# Shaping a nanobody against an addiction module component

The target is an addiction module component from Actinocorallia, or possibly one domain of it.

Target sequence: MYVIRLANGRLRVPYSELTENEEIVQAYREIGPEDEEYSSLMAEAVSEEELVRIKDRWRRDDAALRASFEAWKASSQED

Starting nanobody, numbered sequentially rather than by an antibody scheme: DVQLVESGGGLVQPGGSLRLSCAASESLSGLGALAWYRQGPGEQRELVAVIMYAGSTDYADSVKGRFTISRDNAKNMVYLLMSNLRPEDTAVYYCNRNENGPWGQGTQVTVSS

Modelled complex:
């Protein structure tokens, strides 16, 4: 997940929590220049436009890995 | 580019458990799909488990029901929880985004019978 730079200059910062069911919940919090961590997180931030391109890459990676895994399973079942 | 660093391997008795970790060695903005592979002595590297960015998972039949893959996208971490380990699970375990590399050093898992 990415630190996202919003048009108003604030940052949307990812965080995660481990539930009692051992599930990882992904969420965001918002910070502004008033927060001590703002400057360091700004250096890692991507714009909302950059995020669209990144998500497109993730979608392609998911499809490719799934295809590879299905090919591997098919070859392993008979050999 | 991003390097993935495997850890958590070790020597364990049959029936035992281990948790492997896969961490990015660089500042990451998040990873797409990830997989665990393994390579046993004298064998080709094989896929073991996959986890998609959206969270769906799948497993090789030989480990289904015993291994659990999970991911923490905020921390750019992927885990492989292995339980009820068998001698045939002995291998160097790698994580990667696809089969083309680059590959890390891996982490050795040895199940002693």
């Amino acid at each position: 997940m990415y630190v996202i730079r919003l048009a108003n200059g604030r940052l949307r910062v990812p965080y995660s929590e481990l539930t009692e069911n051992e599930e990882i919940v992904q969420a965001y919090r918002e910070i502004g220049p008033e927060d001590e961590e703002y400057s360091s997180l700004m250096a890692e931030a991507v714009s909302e436009e950059e995020l669209v391109r990144i998500k497109d890459r993730w979608r392609r990676d998911d499809a490719a890995l799934r295809a590879s895994f299905e090919a591997w399973k098919a070859s392993s079942q008979e050999d | 580019d991003v390097q993935l660093v495997e850890s958590g391997g070790g020597l364990v008795q049959p029936g035992g458990s281990l948790r492997l970790s896969c961490a990015a060695s660089e500042s990451l903005s998040g990873l797409g799909a990830l997989a665990w592979y393994r390579q046993g002595p004298g064998e080709q590297r094989e896929l073991v488990a996959v986890i998609m960015y959206a969270g769906s998972t799948d497993y090789a039949d030989s480990v289904k029901g015993r291994f659990t893959i999970s991911r923490d996208n905020a921390k750019n971490m992927v885990y492989l929880l292995m339980s009820n380990l068998r001698p045939e699970d002995t291998a160097v375990y790698y994580c990667n985004r696809n089969e083309n590399g680059p590959w890390g050093q891996g982490t050795q898992v040895t199940v002693s019978s």

Every structure and binding verdict here comes from computation, not experiment.

## The binder's CDR1 and CDR2 loops

Is A54F/Y59F predicted to bind better than, worse than or the same as the starting design? Both swaps lie in CDR2, and since the start has no reliable placement on the target, Ala54 and Tyr59 offer no contacts to go on.

Better, and it becomes the running best. Phe54 rests against target Lys55, Trp58 and Arg59, with a backbone hydrogen bond to Asp62, while binder Phe59 only grazes target Phe69. The broad ring at 54 plausibly anchors the loop on this helix, though neither swap is tested alone.

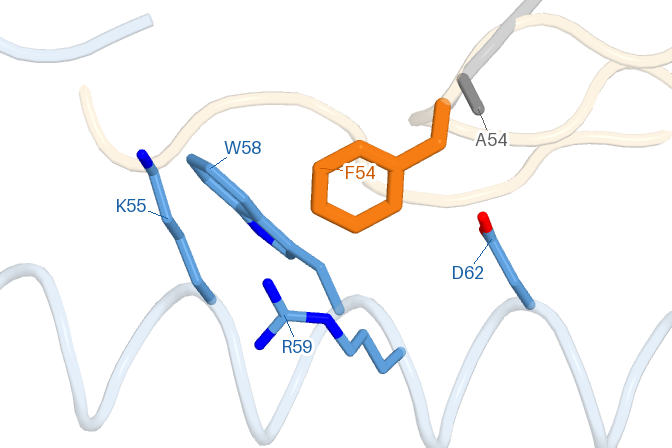
A54F beside target Lys55, Trp58, Arg59 and Asp62, with the old side chain gray, the new orange and the target blue. In every panel, a dashed line is a polar contact in that particular model; the text goes by what most predictions agree on, which may be fewer bonds.

True or false: G30N/Y53M is expected to outperform the running best? Gly30 in CDR1 brushes target Tyr2, while Tyr53 in CDR2 lies against target Trp58 and bonds to Asp62 through its backbone.

True, by a wide margin, and both swaps carry forward. Asn30 hydrogen-bonds to the backbone of target Met1 and meets Tyr2 and Trp58. Met53 keeps the tyrosine's contacts and adds Met1, so together they may secure the target's N-terminus. Elsewhere, binder Arg97 gains a salt bridge to target Asp61, and binder Asp58 loses one to target Lys73.

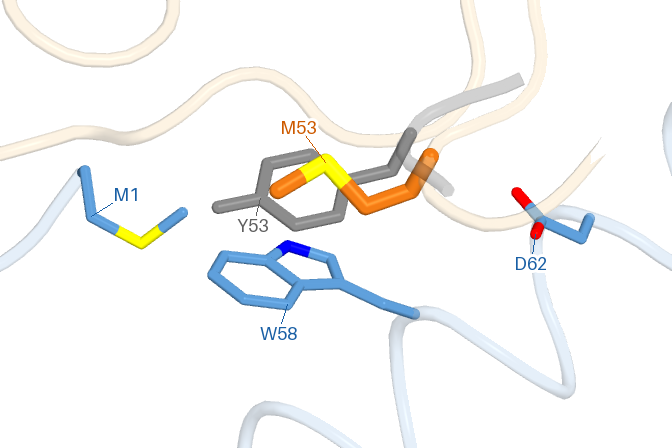
Y53M with target Met1, Trp58 and Asp62.

Is F54T/D58T/F59L worth pursuing? In CDR2, Phe54 covers the patch around target Trp58, and Phe59 skims target Phe69. Binder Asp58 pairs with target Arg66 and touches Phe69, close to the like-charged Glu70.

No, predicted binding is far worse. The variant finds no dependable pose. Losing both an aromatic surface and a salt bridge is a likely cause, but the three swaps share the blame.

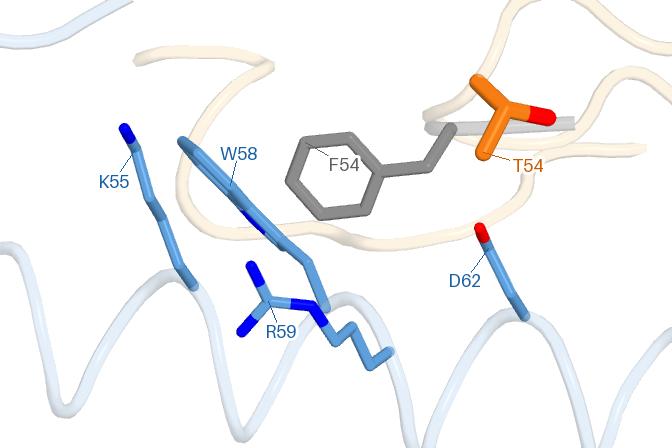
F54T laid onto the earlier pose, with target Lys55, Trp58, Arg59 and Asp62.

Is modelled binding worse or better with M52E/F54S? Met52 in CDR2 nestles against target Asp62, Leu65 and Arg66, just along the helix from the patch under Phe54.

Far worse, with no clear docking position. Serine offers little surface to cover target Trp58, and glutamate would bring a negative charge near Asp62, so both swaps may hurt.

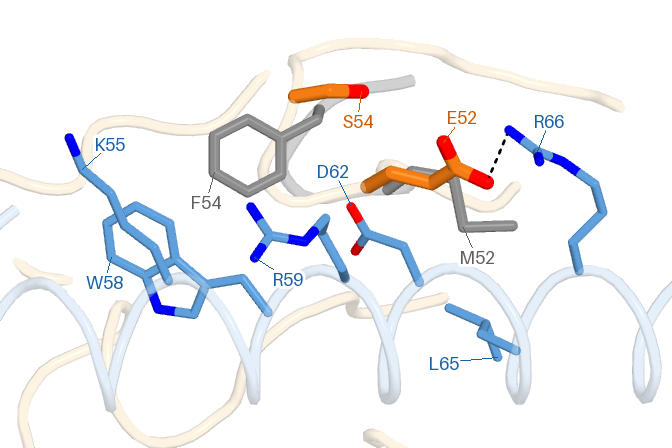
M52E/F54S with target Trp58, Asp62, Leu65 and Arg66.

## Charges along the target helix

What happens to predicted affinity when D58A/E99D is introduced? Binder Asp58 sits between attraction to target Arg66 and repulsion from Glu70, while Glu99 in CDR3 hardly reaches target Ser68.

It falls sharply, and the pose becomes uncertain. Since the swap at 99 is conservative and peripheral, the lost Arg66 salt bridge is the likelier culprit, although this round cannot prove it.

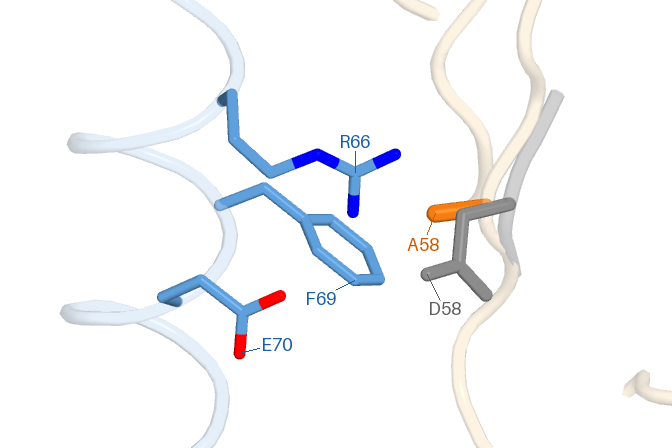
D58A laid onto the earlier pose, with target Arg66, Phe69 and Glu70.

How would R97S/E99T, both in CDR3, change engagement with the target? Arg97 forms a salt bridge with target Asp61 but also lies near the positive Arg57, and Glu99 has only its faint contact with target Ser68.

It weakens predicted engagement. Ser97 makes no lasting contact, and Thr99 still only brushes Ser68. Binder Asp58 regains its bridge to target Lys73, apparently too little to replace the arginine's pairing.

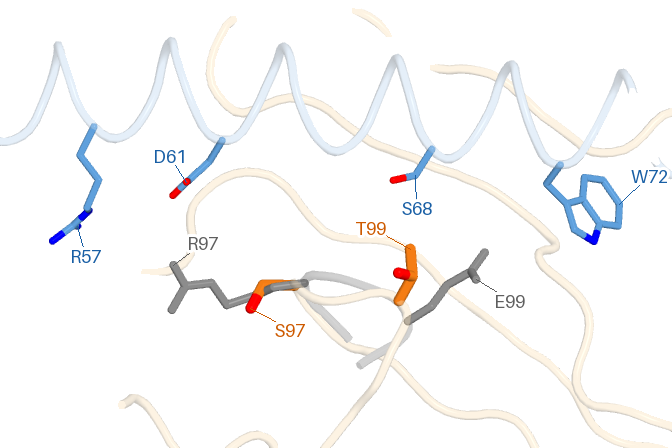
R97S/E99T with target Arg57, Asp61, Ser68 and Trp72.

## The target's N-terminus and helix face

Is N30V/F54L/G55N expected to be better, worse or the same for binding? Asn30 bonds to target Met1, Phe54 spans target Lys55, Trp58 and Arg59, and its CDR2 neighbour Gly55 lightly touches target Asp62.

Much worse, and no convincing pose emerges. Valine cannot make asparagine's side-chain hydrogen bond, leucine is smaller than phenylalanine, and replacing glycine may strain the loop. Any of these could contribute.

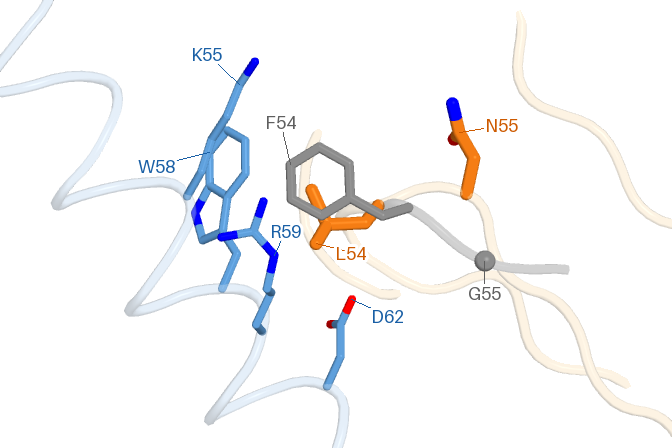
F54L/G55N with target Lys55, Trp58, Arg59 and Asp62.

True or false: V50I/M53Y/D58W would beat the running best? Along CDR2, Val50 contacts target Leu65 and Phe69, Met53 contacts target Met1 and Trp58, and Asp58 pairs with target Arg66.

False, it is predicted to underperform badly. With no trustworthy pose, the cause is a guess: all three swaps add bulk that may crowd the interface, and tryptophan also removes the charge facing Arg66.

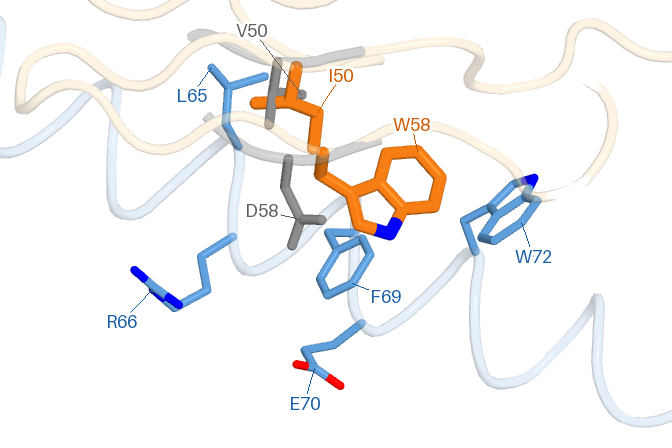
D58W/V50I with target Leu65, Arg66, Phe69, Glu70 and Trp72.

Is N30G/M53F worth pursuing for binding? Asn30 and Met53 both touch target Met1 and Trp58, from CDR1 and CDR2 respectively.

No, it is modelled to bind worse. Phe53 keeps methionine's contacts, but Gly30 merely grazes target Tyr2, and binder Arg97 loses its bridge to target Asp61. This suggests that the asparagine matters, without clearing the swap at 53.

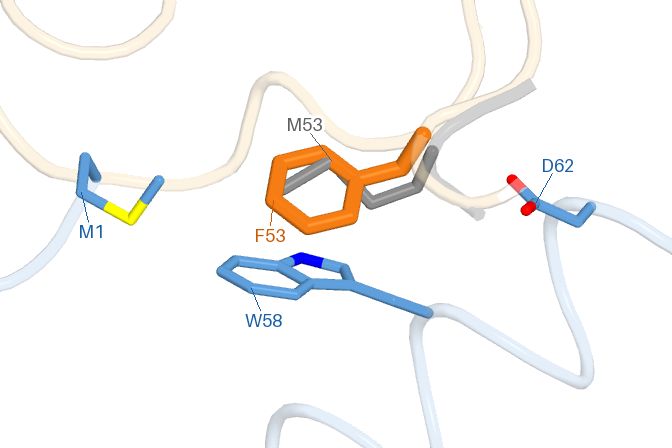
M53F with target Met1, Trp58 and Asp62.

Is binding predicted to be worse or better with M52E/F54L? Again, Met52 lies against target Asp62, Leu65 and Arg66, and Phe54 against target Lys55, Trp58 and Arg59.

Worse. Glu52 forms a salt bridge with Arg66 but sits beside the negative Asp62 and gives up Leu65. Leu54 no longer reaches Lys55, and binder Ala35 and Arg97 lose their holds on target Leu65 and Asp61. Unlike M52E/F54S, however, this variant keeps a pose, suggesting that a hydrophobic side chain serves position 54 better than a small polar one.

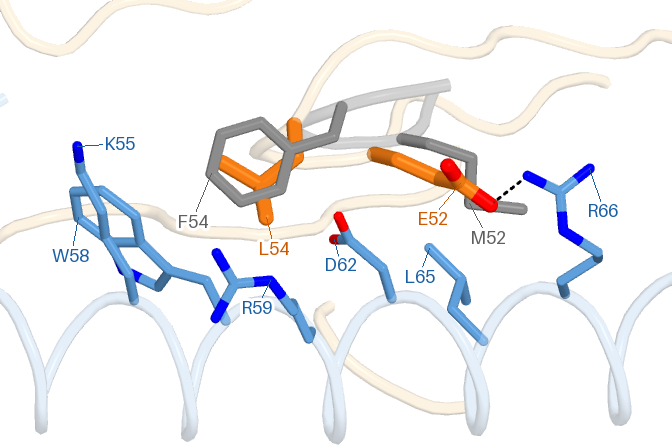
F54L/M52E with target Lys55, Trp58, Asp62 and Arg66.

What happens to computed affinity with G32Y/S56G/R97Y? Gly32 in CDR1 and Ser56 in CDR2 just reach target Trp58 and Arg66 respectively, while Arg97 pairs with target Asp61.

It drops steeply, leaving no settled pose. Tyrosine at 97 cannot supply the positive charge, and a large ring may not fit where Gly32 sits.

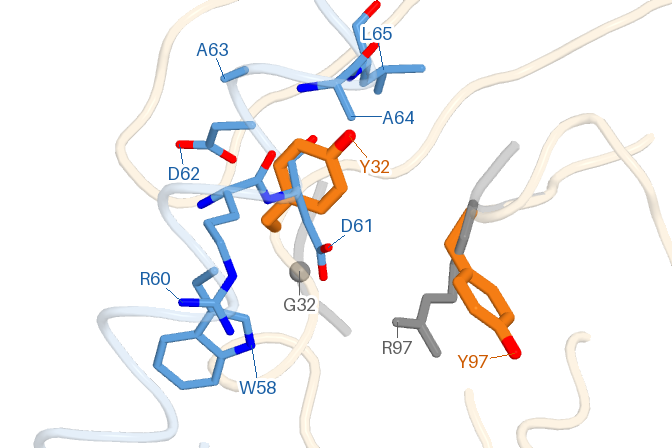
R97Y/G32Y laid onto the earlier pose, with target Trp58, Asp61, Asp62 and Leu65.

## Around target Leu65 and the binder's CDR1

How would S29F/A33G/M52Y change the binder's engagement? In CDR1, Ser29 has no regular partner and Ala33 leans on target Leu65. Met52 meets that leucine too, along with target Asp62 and Arg66.

It strengthens modelled engagement, giving a new running best. Tyr52 keeps methionine's partners, the Gly33 backbone hydrogen-bonds to target Asp61, and Phe29 brushes target Met1. Binder Asn30 adds backbone bonds to target Arg57 and Trp58, so removing the methyl at 33 may let CDR1 settle closer, though the credit is shared. The gain comes despite some lost framework contacts and binder Glu26 approaching the like-charged target Glu44.

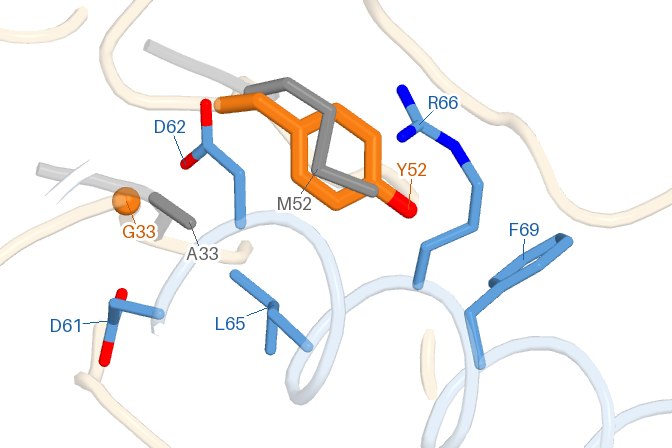
M52Y/A33G with target Asp61, Asp62, Leu65, Arg66 and Phe69.

Is L34I/Y52F better than, worse than or level with the running best? Leu34 in CDR1 scarcely touches target Leu65, while Tyr52 lies across target Asp62, Leu65 and Arg66.

Far worse in predicted binding. Both new residues keep the old contacts, so these do not explain the drop. CDR1 does rearrange: Asn30 lets go of target Met1, while binder Ser27 and Phe29 gain contacts. Isoleucine's branching near the backbone might reshape the loop, but the missing hydroxyl at 52 could also matter.

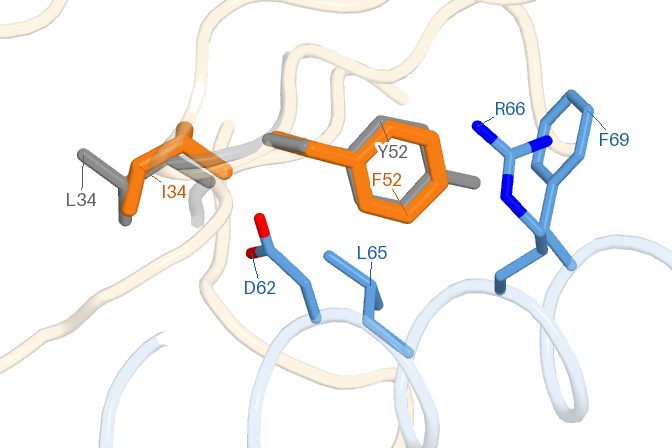
Y52F/L34I with target Asp62, Leu65, Arg66 and Phe69.

True or false: L34T/S56L would outperform the running best? Leu34 has its slight contact with target Leu65, and Ser56 now hydrogen-bonds to target Arg66.

False, it is expected to fall far short. Thr34 still grazes Leu65, but Leu56 finds no steady partner, and gains elsewhere, including binder Asp58 pairing with target Lys73, do not compensate. Asn30 again releases target Met1, hinting that Leu34 supports the shape of CDR1, though the lost serine bond may count too.

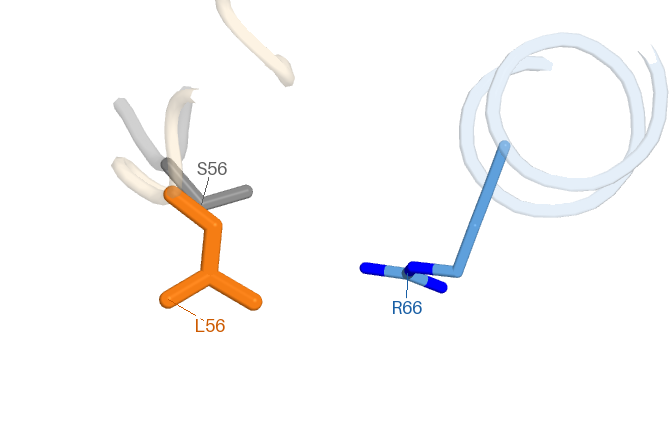
S56L with target Arg66.

Is G33R/F54I worth taking further? The Gly33 backbone bonds to target Asp61, and Phe54 still covers target Lys55, Trp58 and Arg59.

No, computed binding is far worse, and the binder cannot be placed reliably. Arginine might seem suited to Asp61, but there may be no room for it, and isoleucine lacks the flat ring that probably suits the Trp58 patch.

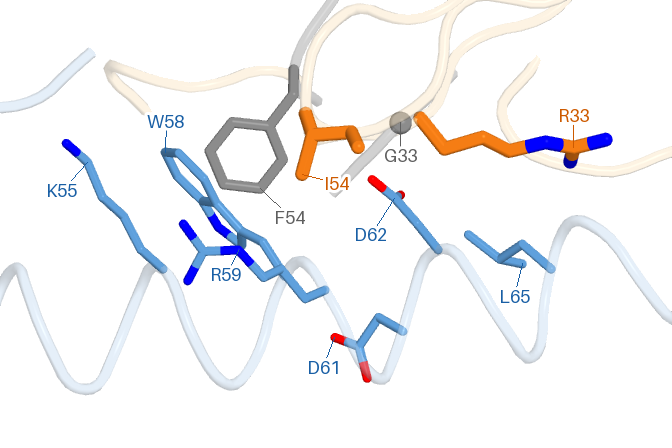
F54I/G33R with target Lys55, Trp58, Arg59 and Asp61.

Is predicted binding worse or better with E26M/N30L/M53H? Glu26 in CDR1 sits near target Glu44, Asn30 links target Met1 and Tyr2 with Arg57 and Trp58, and Met53 touches target Met1 and Trp58.

Much worse. Met26 removes the repulsion but holds nothing, Leu30 only skims Arg57 and Trp58, and His53 keeps Trp58 but loses Met1. Binder Gly33, Phe54 and Ala74 also shed contacts. Releasing the target's N-terminus probably costs more than the charge relief returns.

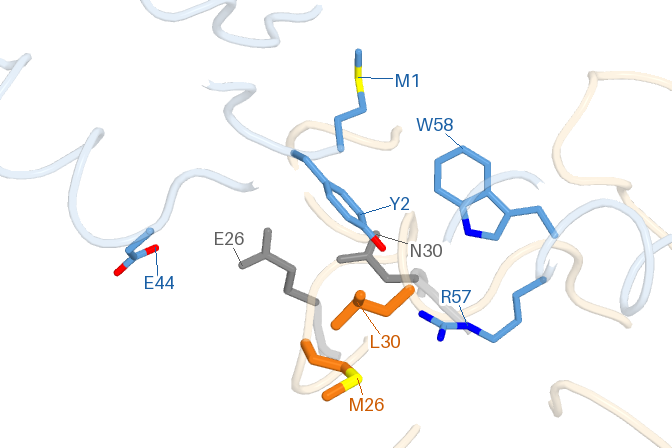
N30L/E26M with target Met1, Tyr2, Glu44, Arg57 and Trp58.

## The whole interface

The best design combines S29F/G30N/A33G/M52Y/Y53M/A54F/Y59F and is predicted to bind far better than the start, in a confidently modelled pose.

Its sequence: DVQLVESGGGLVQPGGSLRLSCAASESLFNLGGLAWYRQGPGEQRELVAVIYMFGSTDFADSVKGRFTISRDNAKNMVYLLMSNLRPEDTAVYYCNRNENGPWGQGTQVTVSS

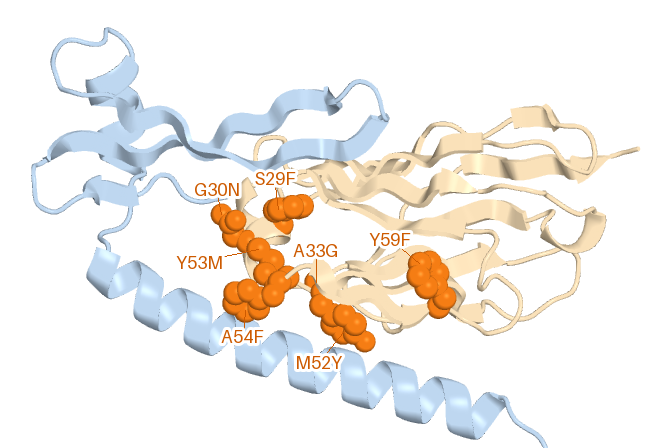
The final complex, target pale blue and binder pale orange, with side chains that differ from the start as orange spheres.

The predictions favor a hydrophobic CDR2 along the target helix: an aromatic Phe54 and flexible Met53 at target Trp58, and a compact Val50 and uncharged Tyr52 at target Leu65. In CDR1, they favor a hydrogen-bonding Asn30 at the target's N-terminus, a tiny Gly33 beside target Asp61, and an unchanged Leu34.

Polar partners border this core, with binder Ser56 and Asp58 meeting target Arg66, and binder Arg97 meeting target Asp61. The framework adds contacts that no round tests directly, including Leu47 on target Phe69 and Trp72, and residues 71 to 74 on the target's strands.

The predictions discourage smaller side chains at 54, negative charge at 52, bulk at 32 or 33, replacing Asn30 or Leu34, and removing the charges at 58 or 97. Because every round combines swaps, these preferences are inferences from the overall pattern.